A nanobody against a polyhydroxyalkanoic acid system family protein

The surface this nanobody covers is mostly helical. Leucine, phenylalanine, methionine and isoleucine side chains form a hydrophobic patch, bordered by acidic residues, a short loop and an arginine on a strand. It belongs to a polyhydroxyalkanoic acid system family protein from Gammaproteobacteria.

Target sequence: MADIQLSKSHQMTQQEARSKVDELTQQLETDLGLSTKWLDDNRLSFERSGAKGLITLQEQQVTVEVKLGFLLKAMKGTIEKELEKSLTQAFS

Starting nanobody: QVQLQESGGGLVQAGGSLRLSCAASGRTSDIIRTGWFRQAPGKEREFVAAVTGDGRRTYNADSVKGRFTISRDNAKNTVSLQMNSLKPEDTAVYYCAALVDSPRYRFGPIYWGQGTQVTVSS

Co-folded model of the target and the binder:
Amino acid sequence: MADIQLSKSHQMTQQEARSKVDELTQQLETDLGLSTKWLDDNRLSFERSGAKGLITLQEQQVTVEVKLGFLLKAMKGTIEKELEKSLTQAFS
Amino acid sequence: QVQLQESGGGLVQAGGSLRLSCAASGRTSDIIRTGWFRQAPGKEREFVAAVTGDGRRTYNADSVKGRFTISRDNAKNTVSLQMNSLKPEDTAVYYCAALVDSPRYRFGPIYWGQGTQVTVSS
């Protein structure tokens, strides 16, 4: 079960949404030290030591799920707020 | 940057004790939390114990509660794990890890040691 789960509505095409995810992940890699890779056309995994996550694209929705290791669990609220800000900025 | 080096592992009879040490070097003043993790063959790495950078709060996994005690010596930049009443199921490679504060990243990196083997014979 994910420790953090966020969703945001969008009205983009899949191609536009995928481009936004690429921009978001470049920002996340720079700001949070994540490494990322696309698993398929609609799912991108990201990870760093202590955290793993998945971004899933759907026709009108994007979902972000994160599992946190123990060292980061106490910071869940702060991590969730930062992810929500980034997701809103990318899909506003 | 932070480097971590574990020591104190070895072979011990069930019921015995060991004390592991984790020496930190580099930018150690930025350490937020240091923890011990372990990995037995064929199993995923699991949390054992953690202590905050100021040493005031500690956390133990249920499987080791009452038997293991984590402590921090700020003067020596070391974190220790006192392991008492050892059982064969405690056999694993024990890793030290530190979460470090970073002004660039809101949630800084985690650094890991190389691990130290603990073997508990029946």

Residues are numbered sequentially along each chain, not by an antibody scheme. Every structure and outcome here is a computed estimate, presumably sensible but never measured.

At the start, binder F47, A50 and Y59 gather around target F70, while binder R33, F37, L99 and I110 meet target L71. In the binder's CDR3 loop, F107 rests against target L32, M75, T78, I79 and E82, and R106 forms a salt bridge with that same glutamate.

The first candidate carries F107→M and comes out level with the start in the prediction. Methionine keeps target L32 and I79 and a backbone hydrogen bond to target R48, but trades the ring's other contacts for target L72. Binder R106 shifts from target E82 to M75. A flexible hydrophobic chain seems a fair substitute for the ring, but the start remains the best design so far.

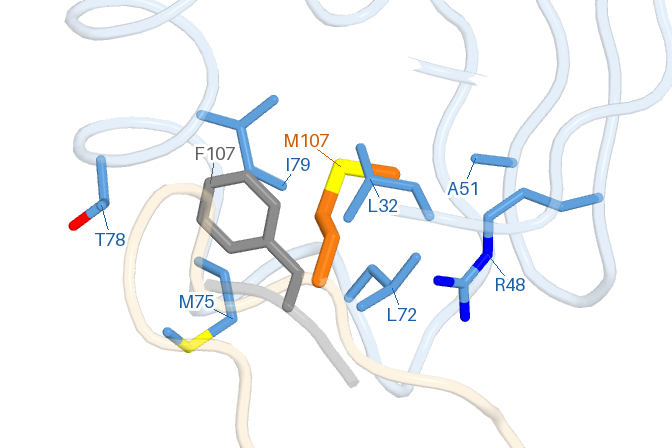
F107→M near target L32, R48, L72 and I79, with the old side chain gray, the new one orange and target residues blue. Dashes in these pictures mark polar contacts in a single prediction; a bond that most other predictions lack is treated as absent in the text.

The mutation I110→E is inferior by the score. Isoleucine lies against target S49 and L71, whereas the glutamate candidate cannot be placed reliably on the target. A charge is probably costly beside that leucine.

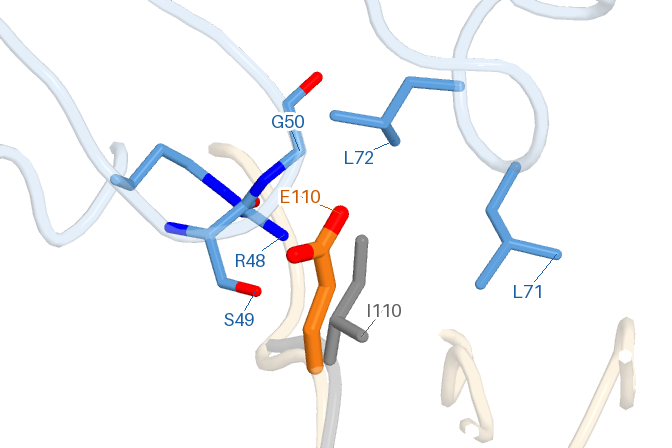
I110→E laid onto the earlier design's pose, near target S49, L71 and L72.

With P109→D, the candidate comes out ahead in the prediction and becomes the best design so far. Both residues only graze target R48, and binder F107 loses its backbone hydrogen bond to that arginine. The contacts do not explain the gain, although attraction between opposite charges or a freer backbone could contribute.

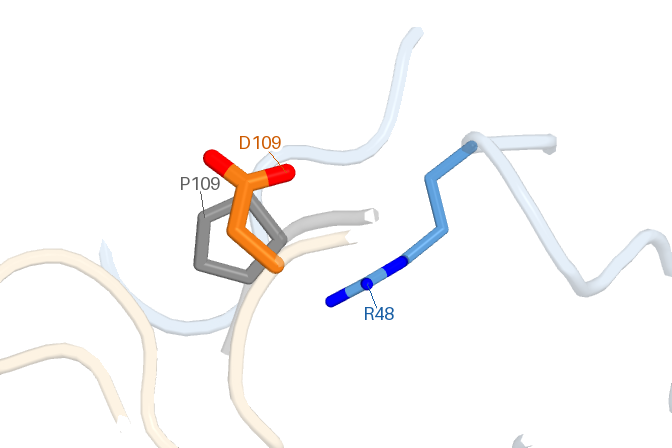
P109→D beside target R48.

Tried again alongside D109, F107→M is about even by the score and is not kept. Methionine retains target L32 and I79 and exchanges M75, T78 and E82 for L34 and R48. Binder R33 also reaches target A74, and binder I110 reaches target L72. The gains and losses apparently cancel.

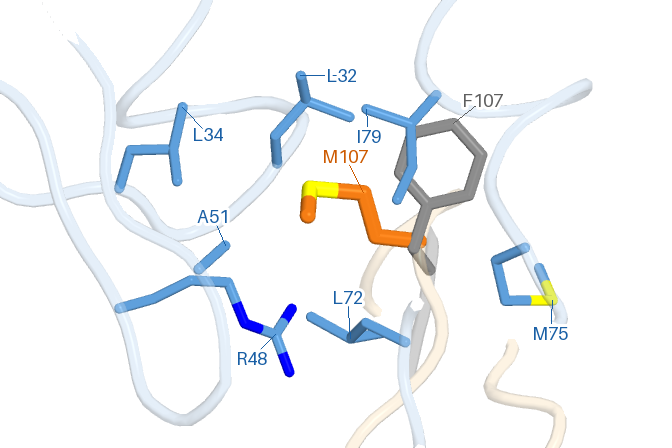
F107→M among target L32, L34, R48 and I79.

A candidate combining A98→Y, R106→P and F107→M is superior by the score, and all three mutations are carried forward. Binder A98 scarcely meets target L71, and tyrosine there finds no lasting partner. Binder R106, by now salt-bridged to target D31 and E82 and backbone-bonded to D31, gives way to a proline lying against target L32 and E82. Binder M107 touches target L32, R48, L72 and I79. Elsewhere, binder I32 gains target M75, binder R33 hydrogen-bonds to the backbone of target F70, and binder I110 leaves target S49. Proline may steady the loop enough to offset the lost salt bridges, but no single mutation can take the credit.

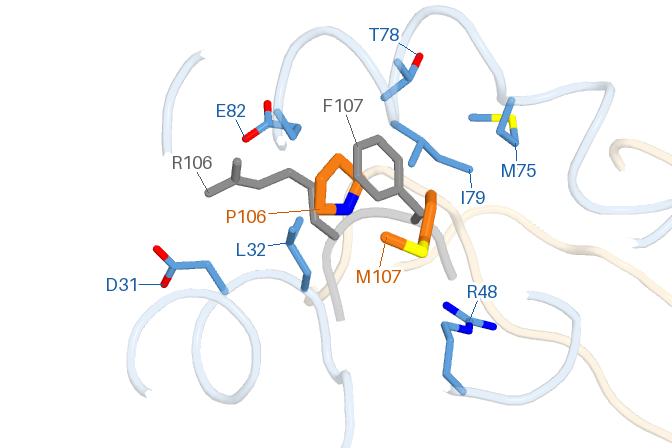
F107→M and R106→P near target D31, L32, R48, I79 and E82.

Next, D101→P comes out ahead in the prediction and joins the best design so far. Neither residue holds a steady contact with the target, so the interface offers no direct explanation. One possibility is that proline, by restricting the backbone, favors a useful CDR3 shape.

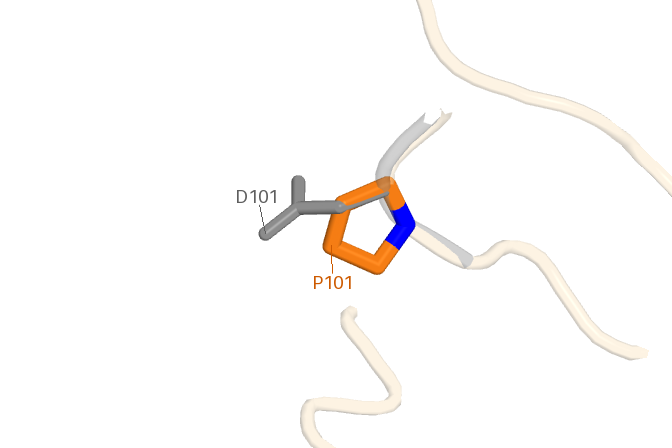
D101→P, with no target residue close enough to be drawn.

Together, Y105→F, P106→V and D109→L fall behind in the prediction. Phenylalanine keeps target L32 and G33 but loses the tyrosine's contact with D31. Valine trades target L32 for T78, keeps E82 and adds a backbone hydrogen bond with D31. Leucine, like aspartate, only brushes target R48. Losing the hydroxyl, the rigid proline or the negative charge could each be responsible.

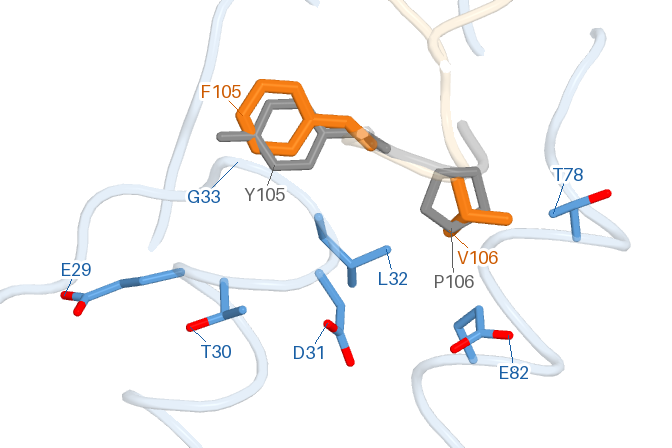
P106→V and Y105→F near target D31, L32, G33, T78 and E82.

The single mutation Y105→L is far inferior by the score. Tyrosine spans target D31, L32 and G33, while leucine reaches only L32. Because glycine leaves the backbone exposed, this stretch plausibly suits a broad, flat ring better than a shorter branched chain.

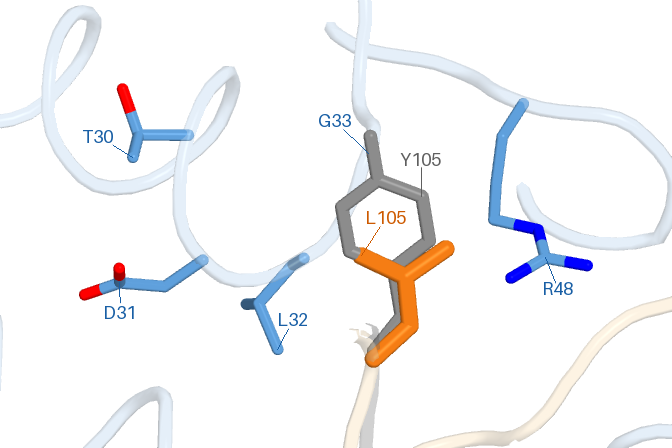
Y105→L beside target D31, L32 and G33.

In CDR1, R33→Y comes out far behind in the prediction. Arginine runs along target F70, L71 and A74 and hydrogen-bonds to the F70 backbone. Tyrosine keeps L71 and A74 but loses F70 entirely, and binder I32 parts from target M75. Arginine seems to fit because its long stem lies on hydrophobic surface while its tip reaches a backbone oxygen.

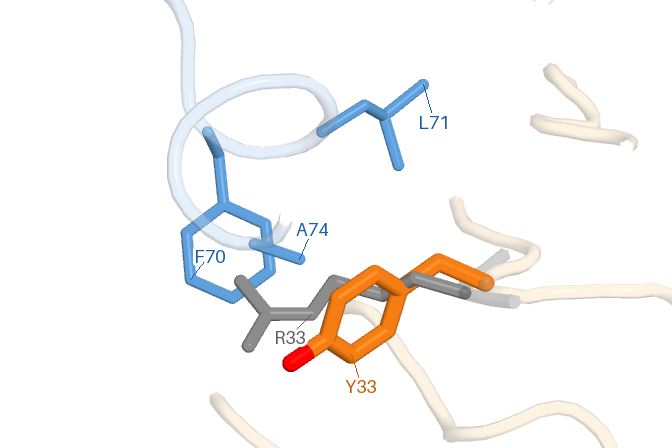
R33→Y beside target F70, L71 and A74.

The candidate with M107→Y is greatly inferior by the score. Tyrosine preserves methionine's contacts with target L32, R48 and I79, adds M75, and hydrogen-bonds to R48 and the L32 backbone. Binder P106 also gains target T78. These added contacts do not account for the decline. Since phenylalanine matches methionine in earlier designs, the hydroxyl may be costly to bury, or the altered loop may no longer suit a ring.

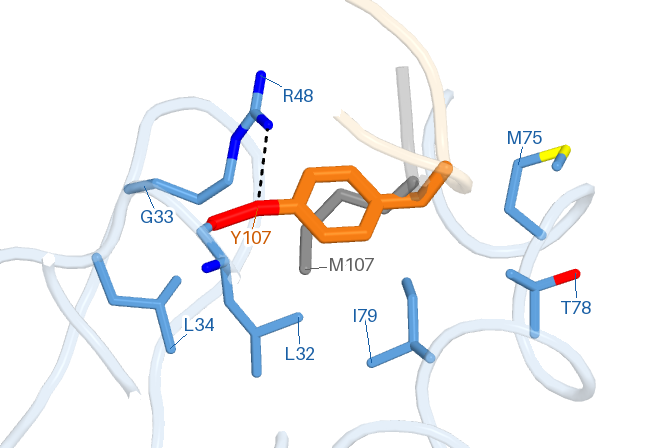
M107→Y among target L32, R48, M75 and I79.

Combining I32→L, M107→Q and I110→S in the binder puts the candidate far behind in the prediction, with no dependable placement on the target. Beforehand, binder I32 touches target M75, binder M107 touches target L32, R48 and I79, and binder I110 covers target L71 and L72. Making two hydrophobic contact residues polar is a likely cause, though the three effects cannot be separated.

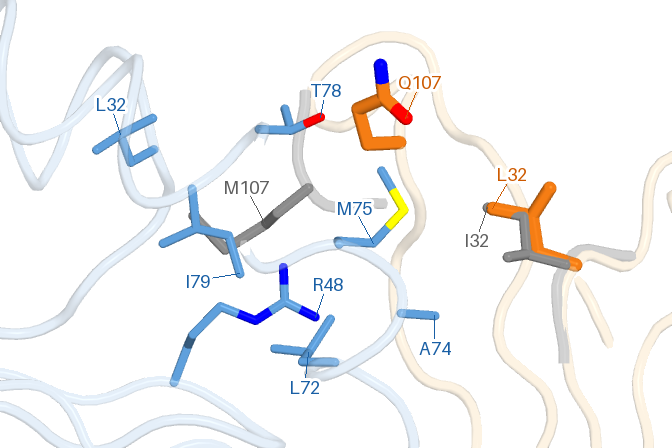
M107→Q and I32→L laid onto the earlier design's pose, near target L32, R48, M75 and I79.

By the score, G108→S is far inferior. The glycine backbone hydrogen-bonds to target R48, and with serine the arrangement of the complex becomes uncertain. There may be no room for a side chain, or the loop may need backbone angles that glycine adopts most easily.

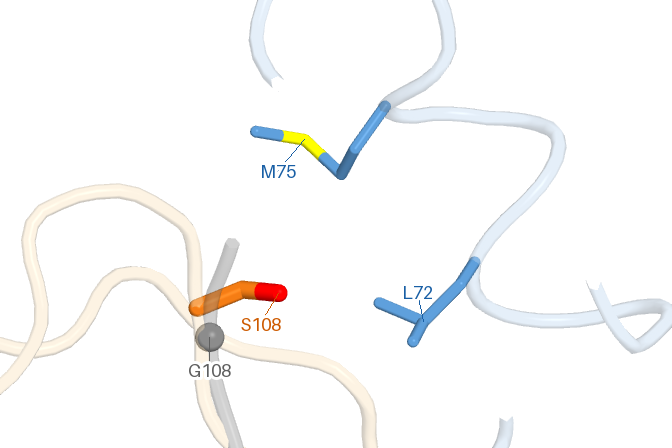
G108→S near target L72 and M75.

The mutation M107→L lands far behind in the prediction. Leucine meets target L32, R48 and I79 just as methionine does, and the only contact lost is between binder I32 and target M75. That hardly explains so large a drop. Leucine's branched shape may fit less well than a slender methionine or a flat phenylalanine, which would mean that hydrophobicity alone is insufficient.

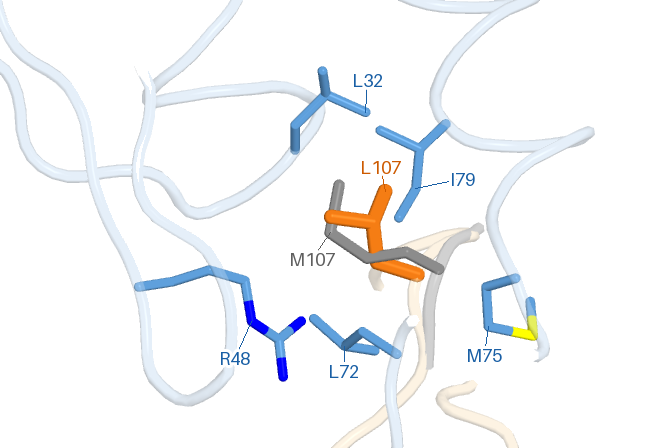
M107→L among target L32, R48, M75 and I79.

A candidate bearing G35→V, Y59→R and L99→V is inferior by a wide margin in the score and has no trustworthy pose. In the best design so far, binder G35 skims target L71, binder Y59 rests on target F70, and binder L99 meets target L71 and L72. Crowding at 35, charge at 59 or shorter reach at 99 might each disturb this hydrophobic cluster.

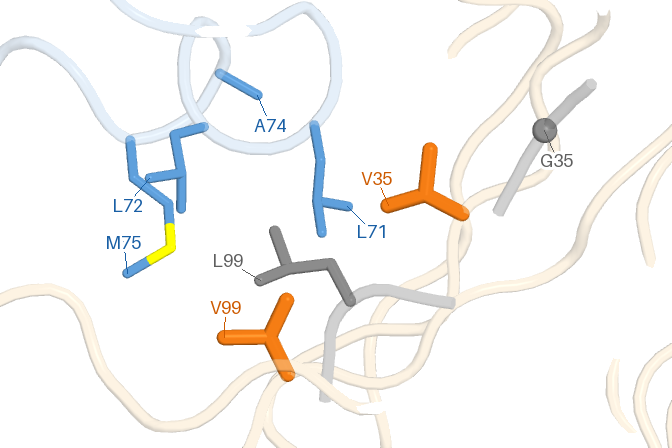
L99→V and G35→V near target L71, L72, A74 and M75.

With R33→F, L99→F and P106→R, the candidate comes out far behind in the prediction, and its contacts cannot be assigned with confidence. Phenylalanine cannot supply binder R33's hydrogen bond to target F70, and a ring at 99 may crowd target L71 and L72. Arginine replaces the proline lying against target L32 and E82. The earlier R33→Y result makes position 33 a suspect without clearing the others.

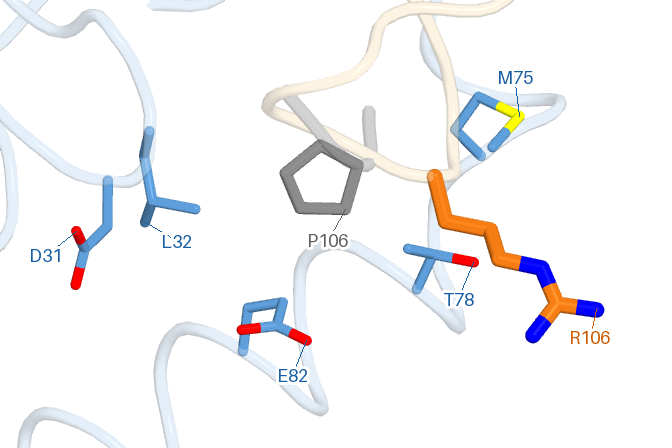
P106→R laid onto the earlier design's pose, near target D31, L32 and E82.

In CDR2, Y59→M is inferior by the score. Both side chains lie against target F70, so the partner is unchanged. The difference may be in the quality of packing, with one aromatic ring suiting another better than a flexible chain does.

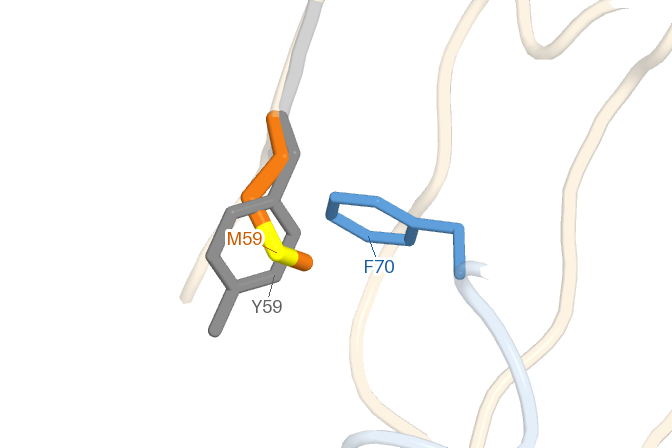
Y59→M beside target F70.

The overall best design carries A98→Y, D101→P, R106→P, F107→M and P109→D. It comes out far ahead of the start in the prediction, and its interface is modelled with moderate confidence.

Final nanobody: QVQLQESGGGLVQAGGSLRLSCAASGRTSDIIRTGWFRQAPGKEREFVAAVTGDGRRTYNADSVKGRFTISRDNAKNTVSLQMNSLKPEDTAVYYCAYLVPSPRYPMGDIYWGQGTQVTVSS

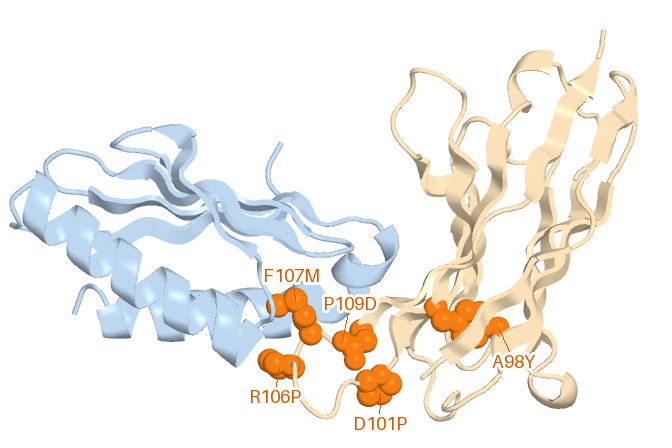
The whole final complex, with the target pale blue, the binder pale orange and side chains that differ from the start as orange spheres.

For this target, the predictions favor a binder that encloses target F70, L71 and L72 with aromatic and aliphatic side chains, here binder F37, F47, A50, Y59, L99 and I110. They favor arginine at binder position 33 to reach the target backbone, with binder I32 against target M75 and binder W112 hydrogen-bonded to target S49. In CDR3 they favor tyrosine at 105 across target D31 to G33, methionine at 107 against target L32 and I79 (phenylalanine does as well in the earlier loop), and glycine at 108 bonded to target R48. Proline at 101 and aspartate at 109 are preferred despite little or no contact, while Y98 and P106 are supported only as part of a group.

The predictions argue against charge at binder position 110, a side chain at 108, leucine or tyrosine at 107, a ring at 33, and removing the rings at 59 or 105. Extra contacts alone do not ensure a better predicted design.